Minibinder design against an alphaproteobacterial L,D-transpeptidase domain

The target is an L,D-transpeptidase catalytic domain-containing protein from Alphaproteobacteria.

Target sequence: MLTEDAAMATNVSSLFYASVLAAASTVAVWFQTSTSSAATEIASHILVDKSDRRLSLMQGQTILATFPIALGGAPEGHKSEEGDQRTPEGRYRIDWRNDKSAYHLSLHISYPDAADIARAEASGKNPGGMIMIHGQRNYLGWLAYLTQRFDWTDGCIAVTNADMDIIWNSVPDGTPIEITP

Starting binder, the first reference: MSEAEELMERFVRELDEKFGELPTPEQYEELIELGEQLIANRGNPRAMNKYLDKIQKVMKKVVQ

A model of the two together, with the target as the first chain:
């Protein structure tokens, strides 16, 4: 599935590089070398800082990339039940993914864990689930300039489609994720 | 030009450039109305999500 955001980002990047290459003929050799080396950094873990609205891809202690995010509509506090619009806090893993997502691409976060389930059940509640890192609604990726200005999800972590493409390619299943207040 | 009309111009540009489709006059009027509602409800996530869902449905119909 091709996305509008990825296509637009690719077009702008290609235009800039083509212009630079036309201005300096000797740069063409360096450009080819640079593009082959930039493609495949794999994160060892993900850090999500809810208060700063940031998701960072880490490789050991090195920050590979940092992205602005949107959270659930009730952004403070750990998710405790289905429908509370909270984004989970704690340590989880990316345990599966969906390339046919209604939100461009989705990575599933392993909420609820056993402790989350026990806590919800002690209160007679369903803990909820299906907490993802995902992009924007299909057909509406270009609206990210509006939607990413507020916490619009039901508890998921949302990014632009361009940022989701980077995350998707850098994060294998099993990758740890830590989500802090 | 209203913010909703600016939004609609971007919708039409996006549809034309990426899908080669244009909305019908009825779809155009619907997108303007939904865009107005989206903007009027800025900062209310539940309301904005309702209008985003409706906008997405119109967009799907245009590209079919």
């Amino acid at each position: 599935m091709l996305t509008e955001d990825a296509a637009m980002a690719t077009n702008v990047s290609s235009l800039f590089y083509a212009s630079v290459l036309a201005a300096a003929s000797t740069v063409a050799v360096w450009f080819q070398t640079s593009t082959s080396s930039a493609a495949t950094e794999i994160a060892s873990h993900i850090l999500v800082d809810k208060s700063d609205r940031r998701l960072s891809l880490m490789q050991g202690q090195t920050i590979l990339a940092t992205f602005p995010i949107a959270l659930g509509g009730a952004p403070e506090g750990h998710k405790s039940e289905e429908g509370d619009q909270r984004t989970p806090e704690g340590r989880y893993r990316i345990d599966w993914r969906n390339d046919k997502s209604a939100y461009h691409l989705s990575l599933h976060i392993s909420y609820p864990d056993a402790a989350d389930i026990a806590r919800a059940e002690a209160s007679g509640k369903n803990p909820g689930g299906m907490i993802m890192i995902h992009g924007q609604r299909n057909y509406l990726g270009w609206l990210a300039y509006l939607t990413q200005r507020f916490d619009w999800t039901d508890g998921c972590i949302a990014v632009t489609n361009a940022d989701m493409d980077i995350i998707w390619n850098s994060v294998p299943d099993g990758t740890p994720i830590e989500i802090t207040p | 030009m209203s913010e909703a009309e600016e939004l609609m111009e971007r919708f039409v540009r996006e549809l034309d450039e990426k899908f080669g489709e244009l909305p019908t006059p009825e779809q155009y009027e619907e997108l303007i109305e939904l865009g107005e509602q989206l903007i009027a409800n800025r900062g209310n996530p539940r309301a904005m999500n309702k209008y985003l869902d409706k906008i997405q449905k119109v967009m799907k119909k245009v590209v079919q």

All structures and binding changes here are computed predictions, not laboratory measurements.

Binding-wise, the Q56D variant is predicted to be impaired. Q56, in the binder's third helix, hydrogen bonds to the backbone of target N138 and rests against L140. D56 lies against target R137, Y139 and L140 and bonds to the Y139 backbone instead, while binder R10 loses contact with target Y145. Aspartate is shorter and cannot donate a hydrogen bond, so it may be a poor stand-in for the amide.

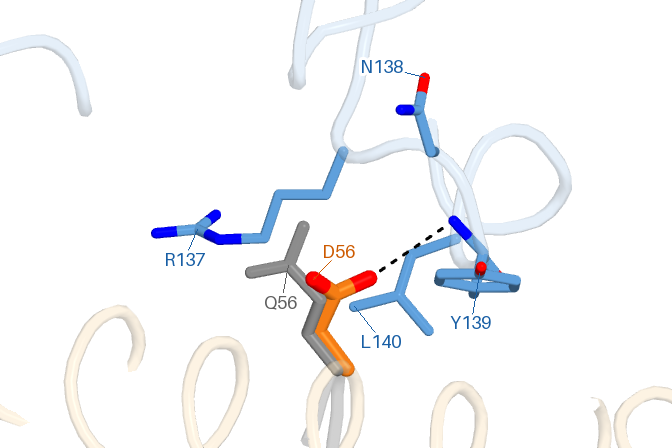
Q56D beside target R137, N138, Y139 and L140, with the old side chain in gray, the new one in orange and target residues in blue. In every panel, a dashed line is a polar contact in that particular model; the discussion ignores those that don't recur across predictions.

In complex with the target, Q56E is predicted to be roughly affinity-neutral. Glutamate keeps glutamine's length and its contact with target L140, but gives up the N138 bond. The binder shifts and its L38 settles against target L146, which may offset the loss. The substitution is not kept.

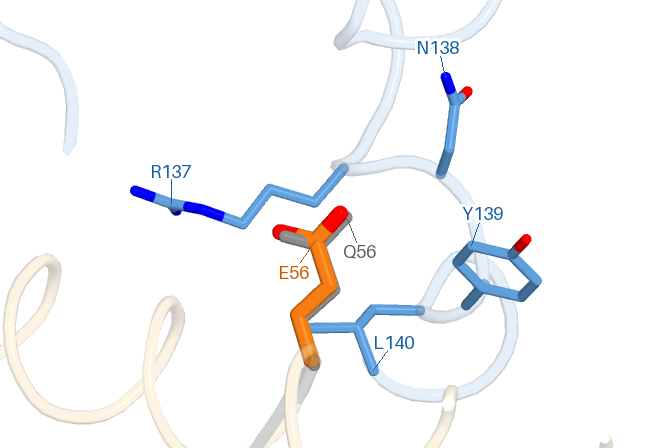
Q56E with target R137, N138, Y139 and L140.

Judged against the reference, the M59R variant's modelled hold on the target is looser. M59, a turn further along the third helix, lies against target Y139 and L140, whereas arginine reaches only Y139. Binder K60 also leaves Y139, although binder L38 and R46 pick up target L146 and Q85. A charged group probably covers this hydrophobic patch less well than methionine does.

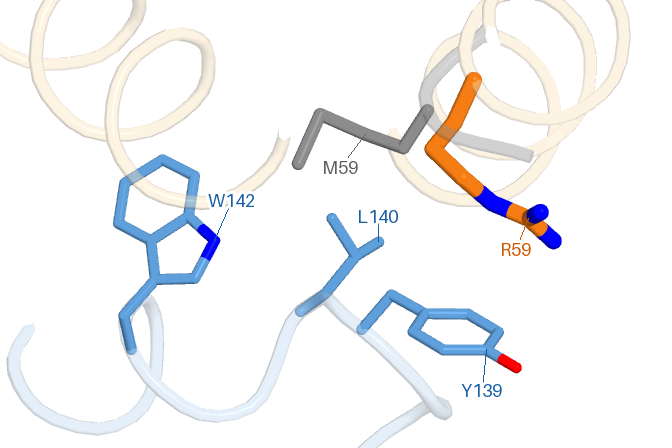
M59R with target Y139, L140 and W142.

R42Y leaves predicted binding about unchanged. R42, in the loop between the binder's second and third helices, only grazes target L146. Tyrosine sits against L146 and R149 and hydrogen bonds to the latter. These added contacts bring no clear benefit, and the starting design remains the reference.

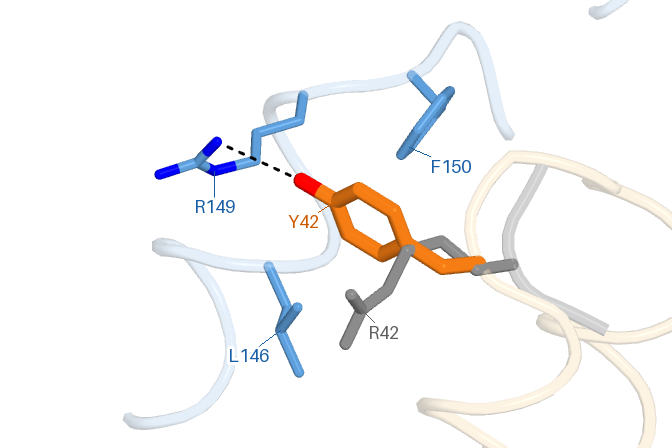
R42Y with target L146, R149 and F150.

Predicted binding of the L38D variant is severely impaired. L38, in the binder's second helix, makes only glancing contact with target L146, yet with aspartate there the complex cannot be modelled with confidence. So small a contact hardly explains the result. The charge may be poorly tolerated beside the target leucine, or it may disturb the packing of the binder's own helices.

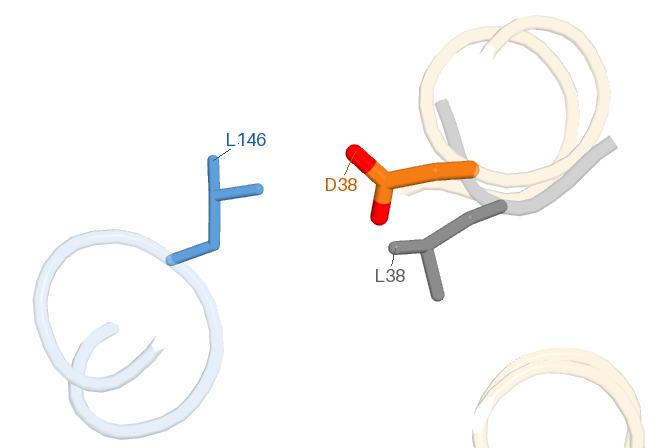
L38D laid onto the earlier design's pose, with target L146.

For the complex, N49E is a change predicted to reduce affinity. N49, in the binder's third helix, hydrogen bonds to target R137 and to the backbone of W152. Glutamate loses these bonds and brings its negative charge close to target D154. Both effects probably count against it, despite the positively charged R137 nearby.

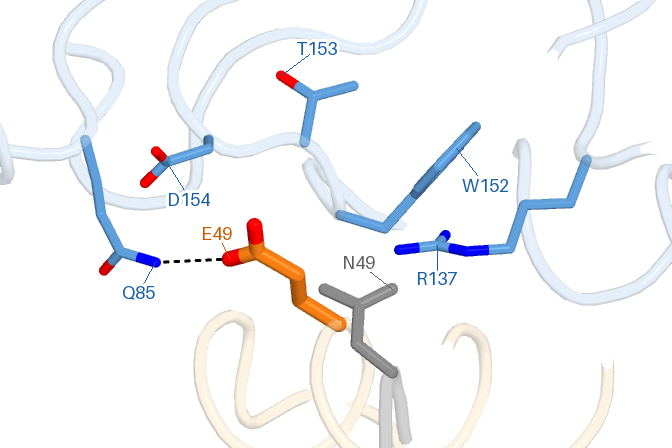
N49E with target Q85, R137, W152, T153 and D154.

Compared with the reference, P45A has a firmer predicted hold on the target. P45, at the start of the binder's third helix, leans on target F150. Alanine meets target W152 instead, and the binder moves so that its L38 rests on target L146. The smaller, less constrained residue may let the helix seat better against the tryptophan. This variant becomes the reference.

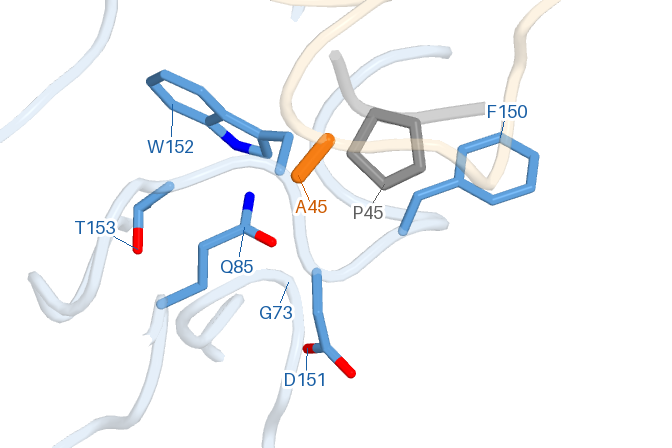
P45A with target G73, Q85, F150, D151, W152 and T153.

M48Q greatly weakens predicted binding. In the new reference, M48 of the binder's third helix fits against target T147, F150 and W152, and glutamine retains only F150. The two side chains are similar in length, which suggests that the trouble is a polar amide on a largely aromatic surface.

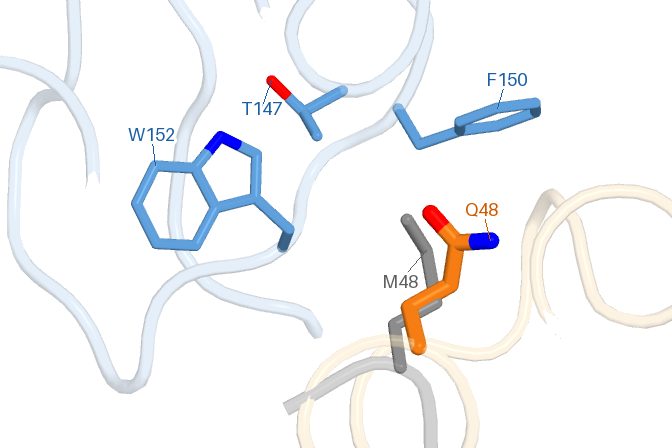
M48Q with target T147, F150 and W152.

Made again, now alongside A45, N49E leaves predicted binding badly impaired. The hydrogen bonds from binder N49 to target R137 and the W152 backbone disappear, and glutamate merely brushes target Y103 and R137. Binder Q56 also loses contact with R137. The missing bonds are common to both N49E variants, making them a likelier cause than repulsion from target D154 alone.

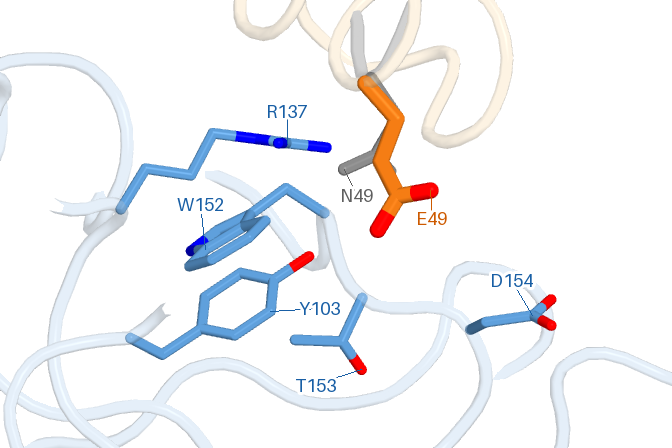
N49E with target Y103, R137, W152, T153 and D154.

For the bound binder, F11L is predicted to enhance affinity. Position 11, in the binder's first helix, rests on target W142 as either phenylalanine or leucine, and binder L7 gains a backbone hydrogen bond to target Y145. The smaller side chain may let the helix settle differently in this setting, though its own contacts do not explain the gain. F11L joins P45A in the reference.

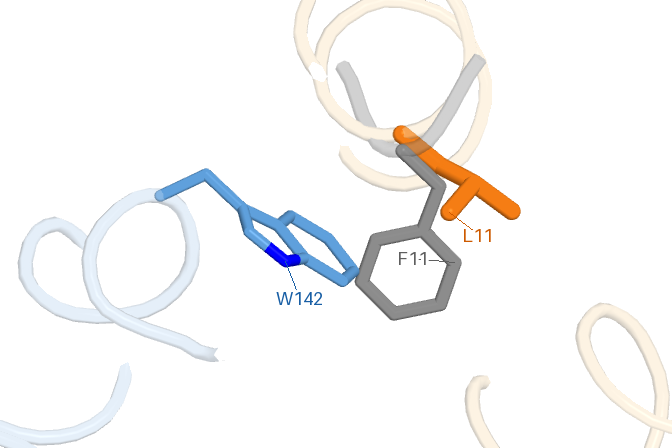
F11L with target W142.

Against that reference, the N49W variant's modelled hold is far looser. Tryptophan spreads over target W152, T153 and D154 and makes a backbone hydrogen bond to R137, but lacks asparagine's bond to the W152 backbone. The binder shifts, its E6 and L7 lose contacts with target Y145, and its L38 leaves target L143. The bulky ring seems to displace the binder from a site suited to a small amide.

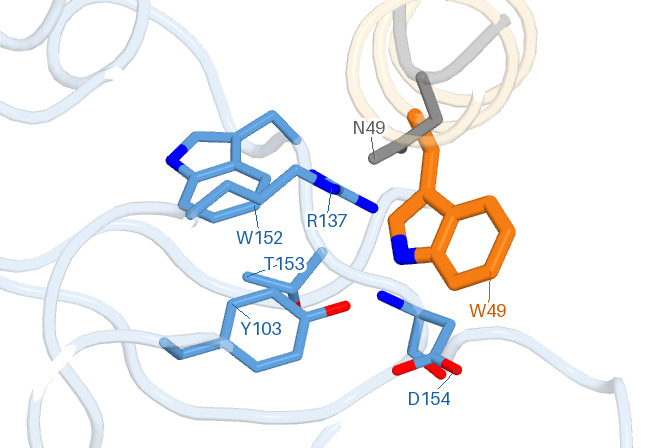
N49W with target Y103, R137, W152, T153 and D154.

M48F strengthens predicted binding. Where methionine touches target T147, F150 and W152, phenylalanine keeps T147 and W152. The pose changes, costing binder E6 and L7 contacts with target Y145, and binder L38 its contact with target L146. The gain therefore seems to come from a better fit, plausibly a rigid ring against W152, and it agrees with M48Q in pointing to a nonpolar site. M48F is carried forward with P45A and F11L.

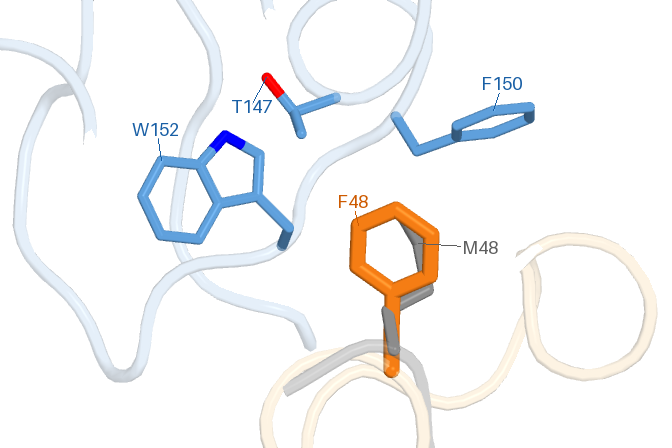
M48F with target T147, F150 and W152.

On this background, predicted binding of the Q56E variant is impaired. Binder Q56 lies against target R137 and L140 and bonds to the N138 backbone. Glutamate keeps L140 and forms a salt bridge with R137, but again loses the backbone bond. The charge pair apparently does not make up for it, so a substitution tolerated in the starting design carries a cost here.

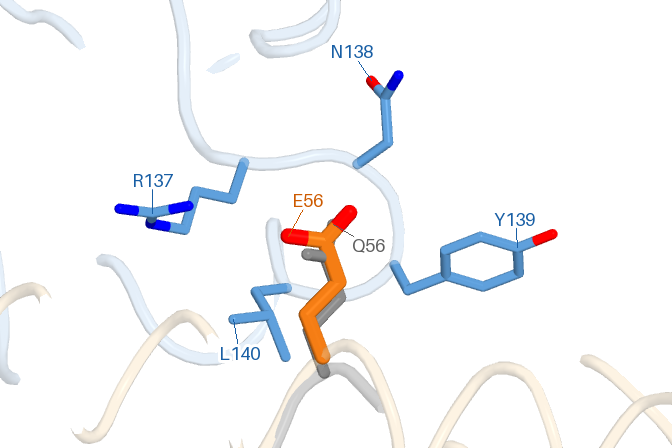
Q56E with target R137, N138, Y139 and L140.

In the complex, K60L is expected to reduce affinity. Near the end of the binder's third helix, lysine and leucine both lie against target Y139, so the contacts do not account for the drop. Lysine's long, flexible chain and charged tip may suit the aromatic ring better. The reference keeps K60.

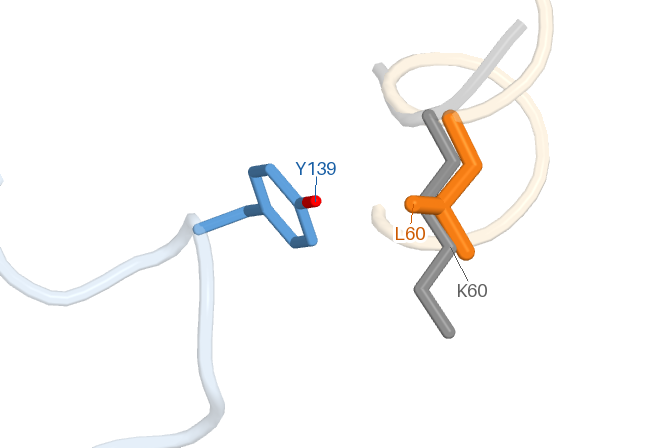
K60L with target Y139.

Judged against the reference, the variant combining L11F and P23V has a firmer predicted hold. The restored F11 keeps leucine's contact with target W142, adds L143 and makes a backbone hydrogen bond to Y145. Binder position 23, in the loop after the first helix, has no lasting target contact as proline or valine. Binder E3 gains a salt bridge with target R149, and binder L7 trades target W142 and L143 for packing and a backbone bond with Y145. Binder R10 leaves target W142.

Neither substitution can be credited alone. Since F11L was favorable earlier, the preference at position 11 may depend on the rest of the binder, or V23 may act indirectly through the loop. Both substitutions are kept.

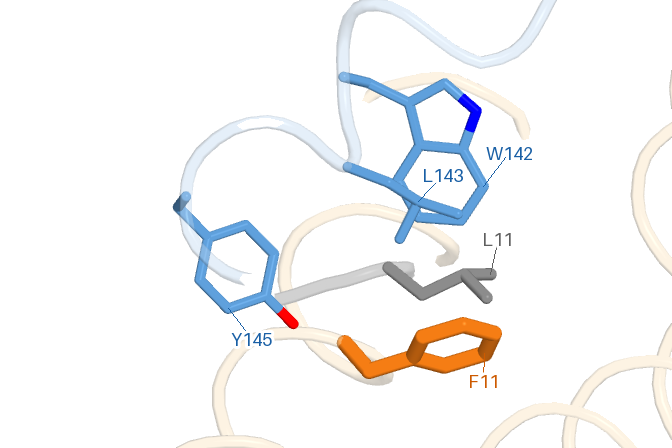
L11F with target W142, L143 and Y145.

This variant is the best design overall, with a confidently modelled interface and predicted binding far better than at the start. It differs from the starting binder by P23V, P45A and M48F.

Final binder: MSEAEELMERFVRELDEKFGELVTPEQYEELIELGEQLIANRGNARAFNKYLDKIQKVMKKVVQ

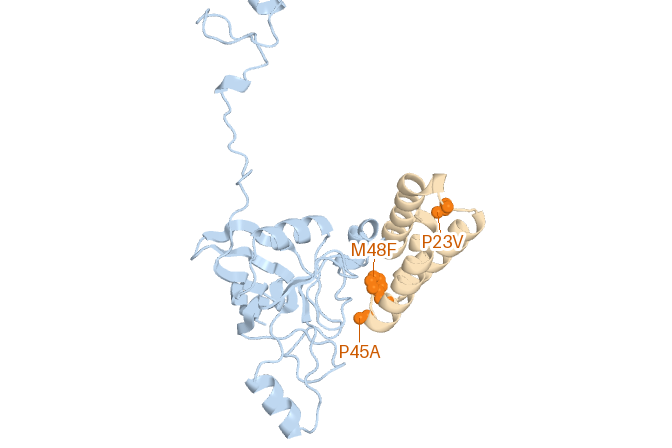
The whole final complex, with the target in pale blue, the binder in pale orange and the side chains that differ from the start as orange spheres.

The predictions favor a binder that covers the target's hydrophobic stretch from Y139 to W152 while making a few well-placed polar contacts. The third helix carries much of this. Against target W152, it does best with a small alanine at 45 and a phenylalanine at 48, which also meets target T147. Neutral amides are favored at binder 49 and 56, where they bond to the backbones of target W152 and N138. Methionine at binder 59 suits target L140, and lysine at 60 suits target Y139. Binder L52 packs among these target residues and binder D53 pairs with target R137, though neither was varied.

On the other helices, the predictions favor keeping leucine at binder 38 beside target L146, and a hydrophobic residue at 11 against target W142, with the choice between leucine and phenylalanine unsettled. In the final model, binder L7 lies along target Y145, L146, R149 and F150, and binder E3 and E6 pair with R149, also without a direct test.

The predictions argue against charge at binder 38 or 59, a polar amide at 48, glutamate or a bulky ring at 49, acidic residues at 56 and leucine at 60. Extra contacts are not enough in themselves, least of all when they replace a hydrogen bond to the backbone of target N138 or W152.